# Substitutions in a minibinder against a bacterial hemerythrin-like protein

The starting design is an 80-residue minibinder that lies against a helical face of its target, a bacterial hemerythrin-like domain-containing protein.

Target: MGKIIWSSAYSVQSAFIDHQHQILVGIVNDFNQAIARGEGMKTAYSILNRLIQYAEQHFRDEEKLMEIARYPAEQLQAHIREHEKLTEDIFRHGENWHSYGKEALPEIGRFLKEWLLDHILTSDMKYSKYVANVDDAFLSVR

Starting design: MTKEERIKEMRELIFEMYIFIWRILRHAYKAKRKAKELKKNFPPKNEKALEEIEGLMDAAKELLRIADHLERELKKEEAQ

Computed backbone of the complex, before any changes:
Amino acid sequence: MGKIIWSSAYSVQSAFIDHQHQILVGIVNDFNQAIARGEGMKTAYSILNRLIQYAEQHFRDEEKLMEIARYPAEQLQAHIREHEKLTEDIFRHGENWHSYGKEALPEIGRFLKEWLLDHILTSDMKYSKYVANVDDAFLSVR
Amino acid sequence: MTKEERIKEMRELIFEMYIFIWRILRHAYKAKRKAKELKKNFPPKNEKALEEIEGLMDAAKELLRIADHLERELKKEEAQ
Repeated sequence: MGKIIWSSAYSVQSAFIDHQHQILVGIVNDFNQAIARGEGMKTAYSILNRLIQYAEQHFRDEEKLMEIARYPAEQLQAHIREHEKLTEDIFRHGENWHSYGKEALPEIGRFLKEWLLDHILTSDMKYSKYVANVDDAFLSVR
Repeated sequence: MTKEERIKEMRELIFEMYIFIWRILRHAYKAKRKAKELKKNFPPKNEKALEEIEGLMDAAKELLRIADHLERELKKEEAQ
């Protein structure tokens, strides 16, 4: 289970969102590399706190972009619910650390990698044709 | 107390800071979700609540920076 290597296959046709996805990939890779080096619970919490804070910002930007791009409202709500479920799942994994200790870290690392890739390759790809025509400059005024 | 014992105790406190930050973020996120649901019906009141919740998230970000700084300082002291 190696680190995620960014590929053009992950592009959703928005340079702005693709950059944020690459940052998320980097954070997930940092987590799994820290576990492989045996860096323990303190490092894991630091990285997961970074992940949650960045993911919150990314989801907000992504959802706003989809709305402005006129992504159908019903599908946008389903996408928002998927973001909420991911966030709850990450928090649930982190809450279990006191119960399971560092032995839970590899499971969390696998969950993060699988979720991120599946979300990008399936759910995010659905909006790519809508956002390809949106002027990224509008996001600078949020 | 020895230098090593002091460093170990400080690292445990920093670990507790990371856990506490995690719990703050969890509660702030739950509150943000609730405020967004209510904004649909009562926008002015809930927009102010969203601003306050984002302030809590920013404060958690600052606490995370402080925890990371303390960890780096302890690593320097340990290297002496």

The binder's first helix makes most of the contacts, with W22 among the target's Y45, L48, I52 and F91. Its second helix runs alongside, touching target residues from S46 to R60. All structures and outcomes here are computed, and none comes from an assay. Each round is compared with the parent, the best design so far, which stays in place unless a variant beats it.

## Round 1: F15→V/Y18→H

The binder's F15 rests on target M41, K42 and Y45, while its Y18 touches target K42, Y45 and S46 and makes a backbone hydrogen bond to N49. The pair is predicted to impair binding. No reliable pose emerges. Both replacements are smaller and may cover target Y45 less well, but their effects cannot be separated.

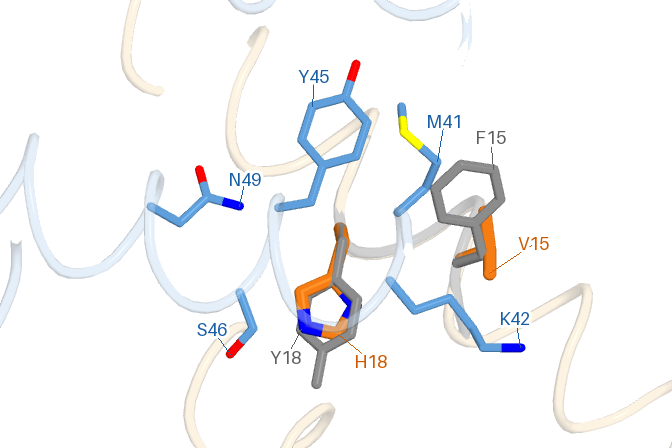
F15→V/Y18→H overlaid on the parent's pose near target M41, K42, Y45, S46 and N49, with old side chains gray, new ones orange and target residues blue. Throughout, dashed lines are the polar contacts of just the one model drawn; the text goes by what most predictions agree on, which may be fewer bonds.

## Round 2: K32→D/R33→T

Binder K32 forms a salt bridge with target E56, close to the like-charged R60, and binder R33 forms one with target E88. The predicted effect is strongly negative. The variant's placement is uncertain, but neither new residue can pair with a glutamate, and the aspartate may repel target E56.

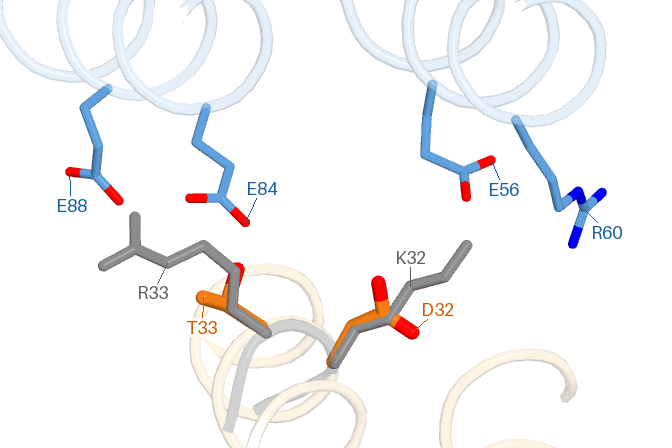
K32→D/R33→T overlaid on the parent's pose beside target E56, R60, E84 and E88.

## Round 3: Y29→S

The ring of binder Y29 lies against target T87 and F91. Serine is predicted to weaken binding. The model finds no dependable pose; presumably so short a side chain cannot span this patch.

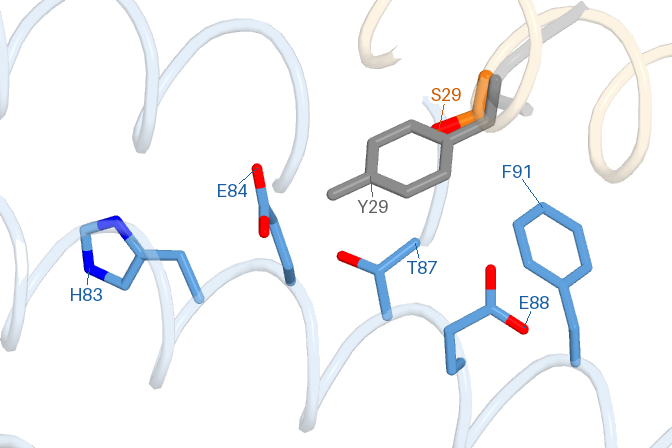
Y29→S overlaid on the parent's pose near target T87 and F91.

## Round 4: L25→V

Binder L25 sits against target Q53 and F91. The valine variant is predicted to bind worse, and its contacts are unresolved. Valine branches right beside the backbone, which may suit both the helix and this site poorly.

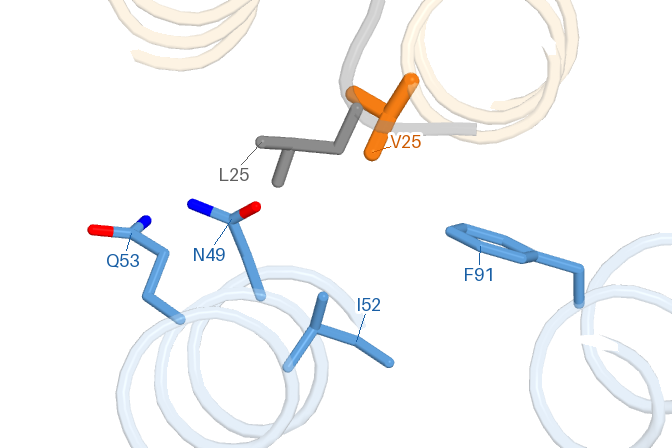
L25→V with target N49, I52, Q53 and F91.

## Round 5: F15→R

Arginine replaces the binder ring that covers target M41, K42 and Y45. It is disfavored by the calculation. With no trustworthy pose, repulsion from target K42 is only a plausible explanation.

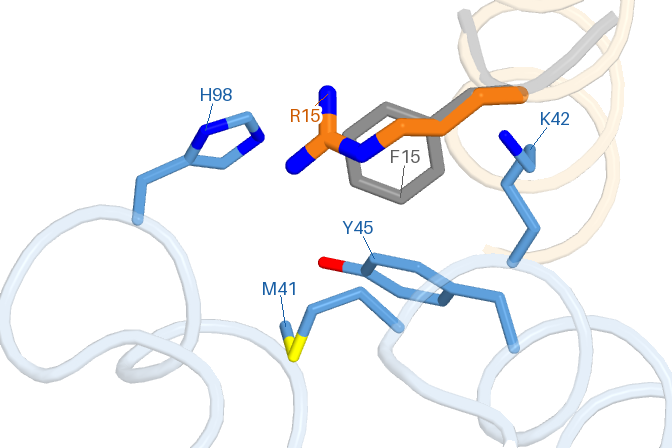
F15→R overlaid on the parent's pose near target M41, K42 and Y45.

## Round 6: R33→G/E54→T

Binder R33 pairs with target E88, and binder E54 with target R60. The predicted effect is negative, and the variant has no well-defined position. Both charges are removed and glycine can loosen a helix, so several causes are possible.

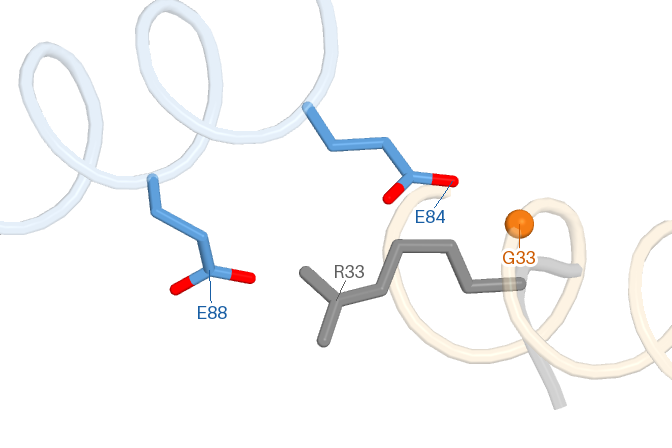
R33→G overlaid on the parent's pose beside target E84 and E88.

## Round 7: F15→K

Lysine takes the place of binder F15 against target M41, K42 and Y45. It is predicted to impair binding. The pose is again unclear, but the agreement with arginine suggests that positive charge is unwelcome beside target K42.

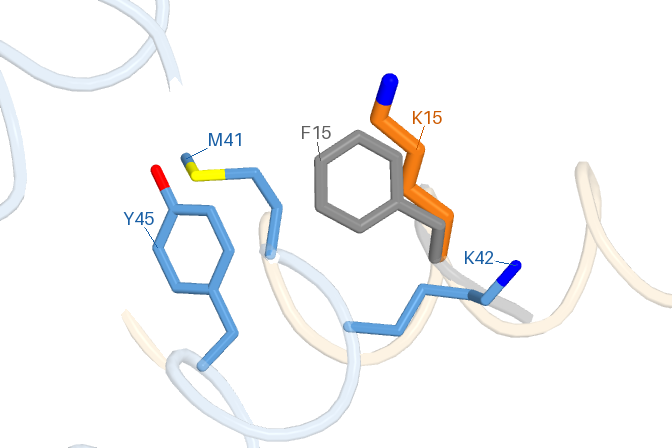
F15→K overlaid on the parent's pose near target M41, K42 and Y45.

## Round 8: L25→I/K30→Q

Binder L25 contacts target Q53 and F91, whereas binder K30 only grazes target E88. This variant is predicted to bind worse and cannot be placed reliably. Isoleucine shares valine's branching, though the lost lysine charge could also contribute.

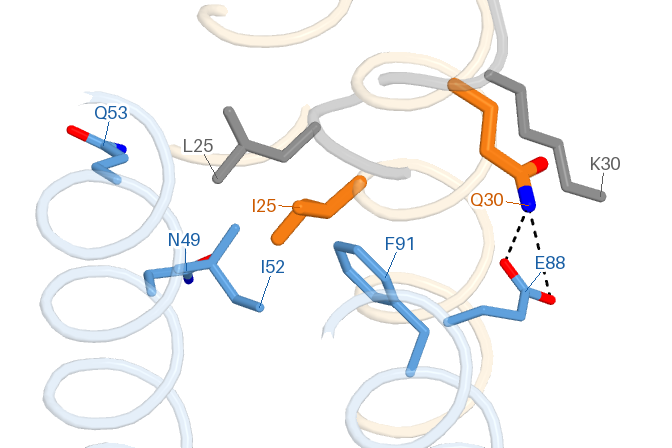
L25→I/K30→Q with target N49, I52, Q53, E88 and F91.

## Round 9: F15→D

A short acidic side chain replaces binder F15 over target M41, K42 and Y45. Predicted binding is essentially unchanged. D15 touches only target K42. Attraction to that lysine may offset the lost packing, although no salt bridge appears.

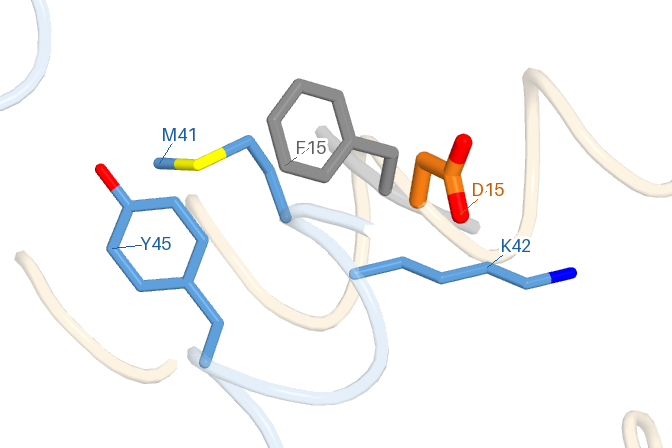
F15→D with target M41, K42 and Y45.

## Round 10: Y29→E/E54→I

Binder Y29 covers target T87 and F91, and binder E54 bridges to target R60. The combination is strongly disfavored by the calculation, which settles on no clear pose. It trades a ring for a negative charge near target E84 and E88 and removes a salt bridge; either could be costly.

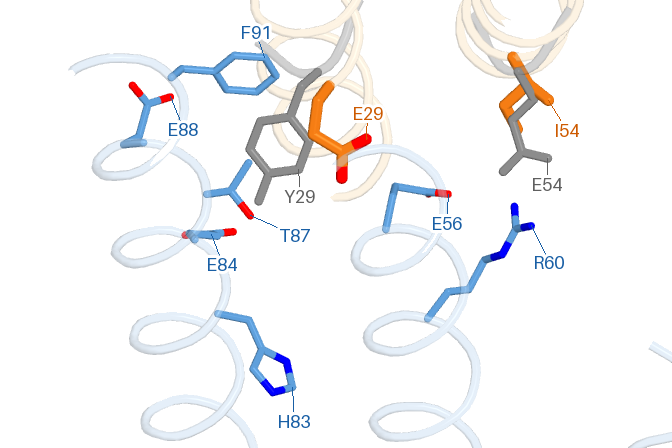
Y29→E/E54→I overlaid on the parent's pose near target E56, R60, E84, T87, E88 and F91.

## Round 11: K32→A

Binder K32 lies between an attraction to target E56 and a possible repulsion from target R60. Alanine is predicted to weaken binding. Its contacts are uncertain, but the result suggests that the salt bridge outweighs the repulsion.

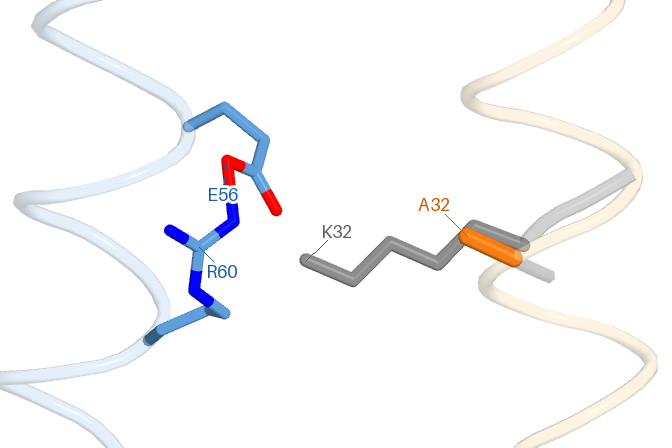
K32→A with target E56 and R60.

## Round 12: R11→A/I19→N

Binder R11 leans on target K42, and binder I19 on target Y45 and H98. The predicted effect is negative. No convincing pose is found. Lost packing at either position could be responsible, as could placing a polar amide against the target's rings.

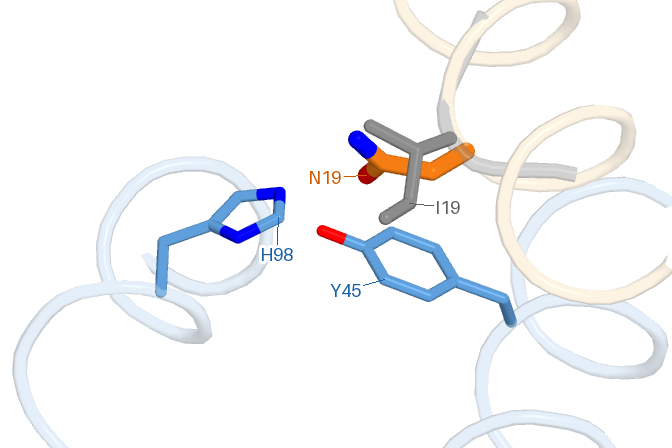
I19→N overlaid on the parent's pose near target Y45 and H98.

## Round 13: F15→M

Methionine replaces binder F15 at the patch formed by target M41, K42 and Y45. It is predicted to improve binding greatly, and this variant becomes the parent. M15 keeps all three contacts, and binder W22 gains a backbone hydrogen bond to target N49. A flexible, nonpolar chain may let the helix settle better than a rigid ring does, though the contacts hardly explain so large a gain.

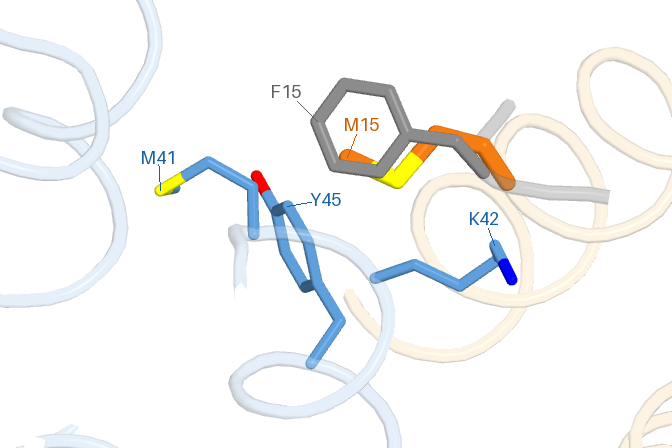
F15→M with target M41, K42 and Y45.

## Round 14: L25→N

Asparagine replaces the binder leucine that meets target Q53 and F91. The variant is predicted to bind better and is carried forward. N25 keeps both contacts, adds target I52 and hydrogen-bonds to target N49 and Q53. Binder A60 also gains a backbone hydrogen bond to target Q53. An amide probably suits this partly polar site because it can pair with the target's own amides, as leucine, valine and isoleucine cannot.

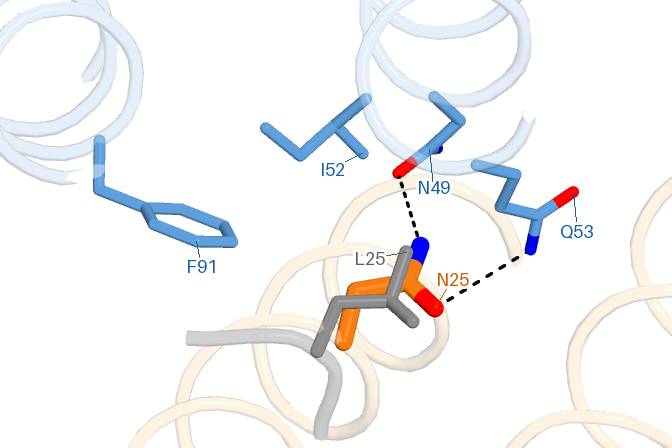
L25→N with target N49, I52, Q53 and F91.

## Round 15: Y18→Q/W22→V

Binder Y18 lies on target K42, Y45 and S46, and binder W22 contacts target Y45, L48, N49, I52, I90, F91 and G94. Each has a backbone hydrogen bond to target N49. The pair is predicted to weaken binding sharply.

Q18 adds a hydrogen bond to target N49 but leaves K42, and V22 no longer reaches target L48, N49 or I90. Binder N25 loses target Q53, and binder R33 loses its bridge to target E88. New contacts from binder R23, R26 and Y29 apparently do not compensate. Removing both rings probably underfills the core and shifts the helix.

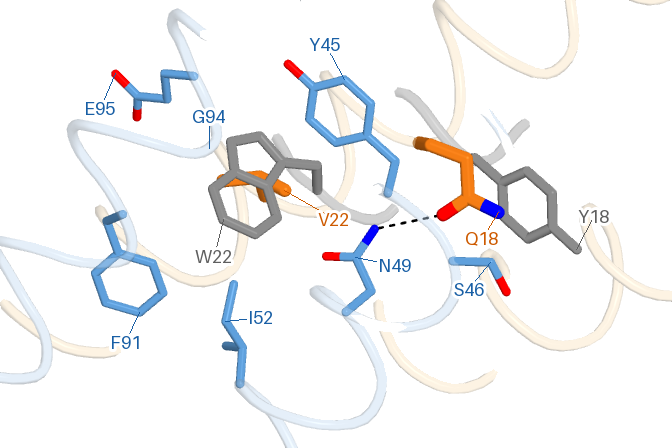
Y18→Q/W22→V with target Y45, S46, N49, I52, F91, G94 and E95.

## Round 16: W22→F/N46→A

Binder W22 occupies the pocket around target Y45, L48, I52, I90 and F91, while binder N46 has no lasting target contact. The pair is favored by the calculation and becomes the parent. F22 gives up packing against target N49 and I90, adds target E95 and keeps the backbone hydrogen bond to N49. Binder A46 stays off the interface. The smaller ring may fit more easily, or alanine may steady the second helix; neither is tested alone.

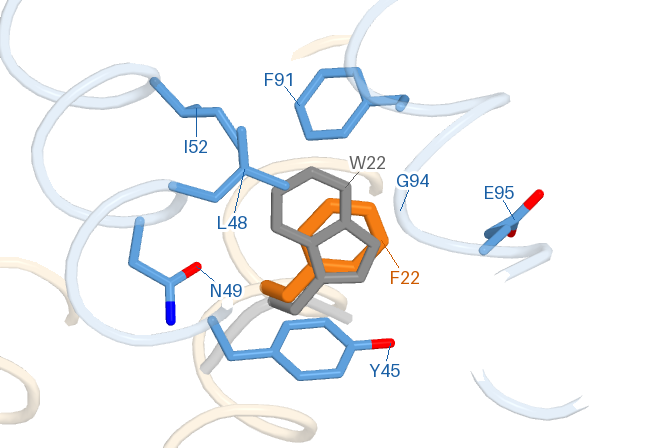
W22→F with target Y45, L48, N49, I52, F91, G94 and E95.

## Round 17: I14→M

Binder I14 rests against target K42. Methionine has a neutral predicted effect, so the parent stays. M14 only brushes that lysine, and binder Y18 loses contact with target Y45. This edge position seems to tolerate either side chain.

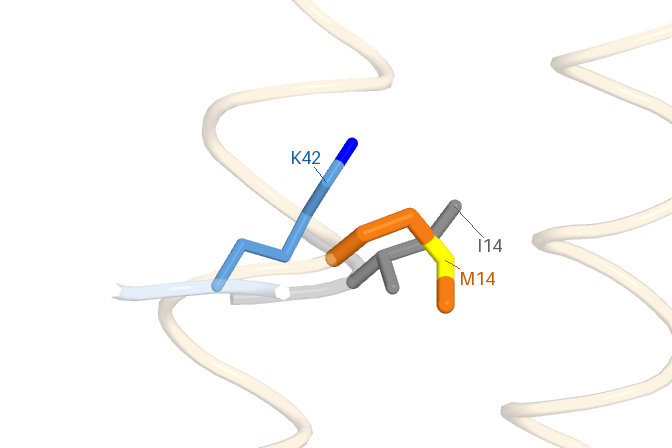
I14→M with target K42.

## The best design

The round 16 design, carrying F15→M/W22→F/L25→N/N46→A, is predicted to bind far better than the start, and its interface is modelled with confidence.

Final design: MTKEERIKEMRELIMEMYIFIFRINRHAYKAKRKAKELKKNFPPKAEKALEEIEGLMDAAKELLRIADHLERELKKEEAQ

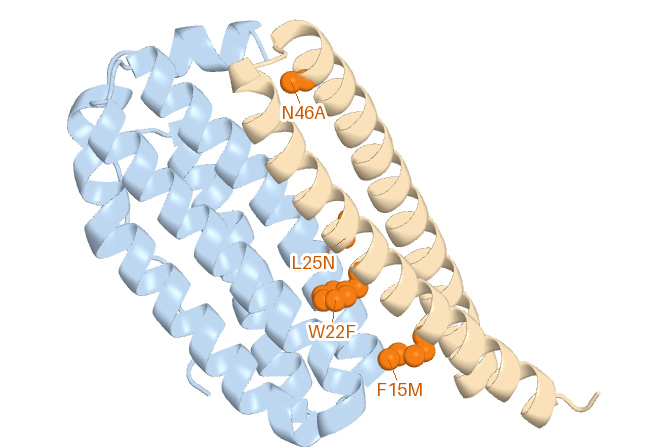
The final complex, with the target pale blue, the binder pale orange and side chains that differ from the start as orange spheres.

## What this target wants

The predictions favor a nonpolar core along the binder's first helix: methionine at 15 against target M41, K42 and Y45, with Y18, I19 and an aromatic ring at 22 beside it. Phenylalanine fills that last role in the best design, among target Y45, L48, I52 and F91. Binder position 25 does best with asparagine, hydrogen-bonded to target Q53, and position 29 with tyrosine over target T87 and F91.

Around the core, the favored design matches charges, pairing binder R26 with target E95, K32 with E56, R33 with E84 and E88, and E71 with K42. Of these, only K32 is tested alone.

The calculations argue against positive charge at binder position 15, valine and possibly isoleucine at 25, serine at 29 and loss of the lysine at 32. The largest predicted losses come from paired substitutions: shrinking the rings at 18 and 22, removing the positive charges at 32 and 33, or putting an acid at 29 while removing the one at 54.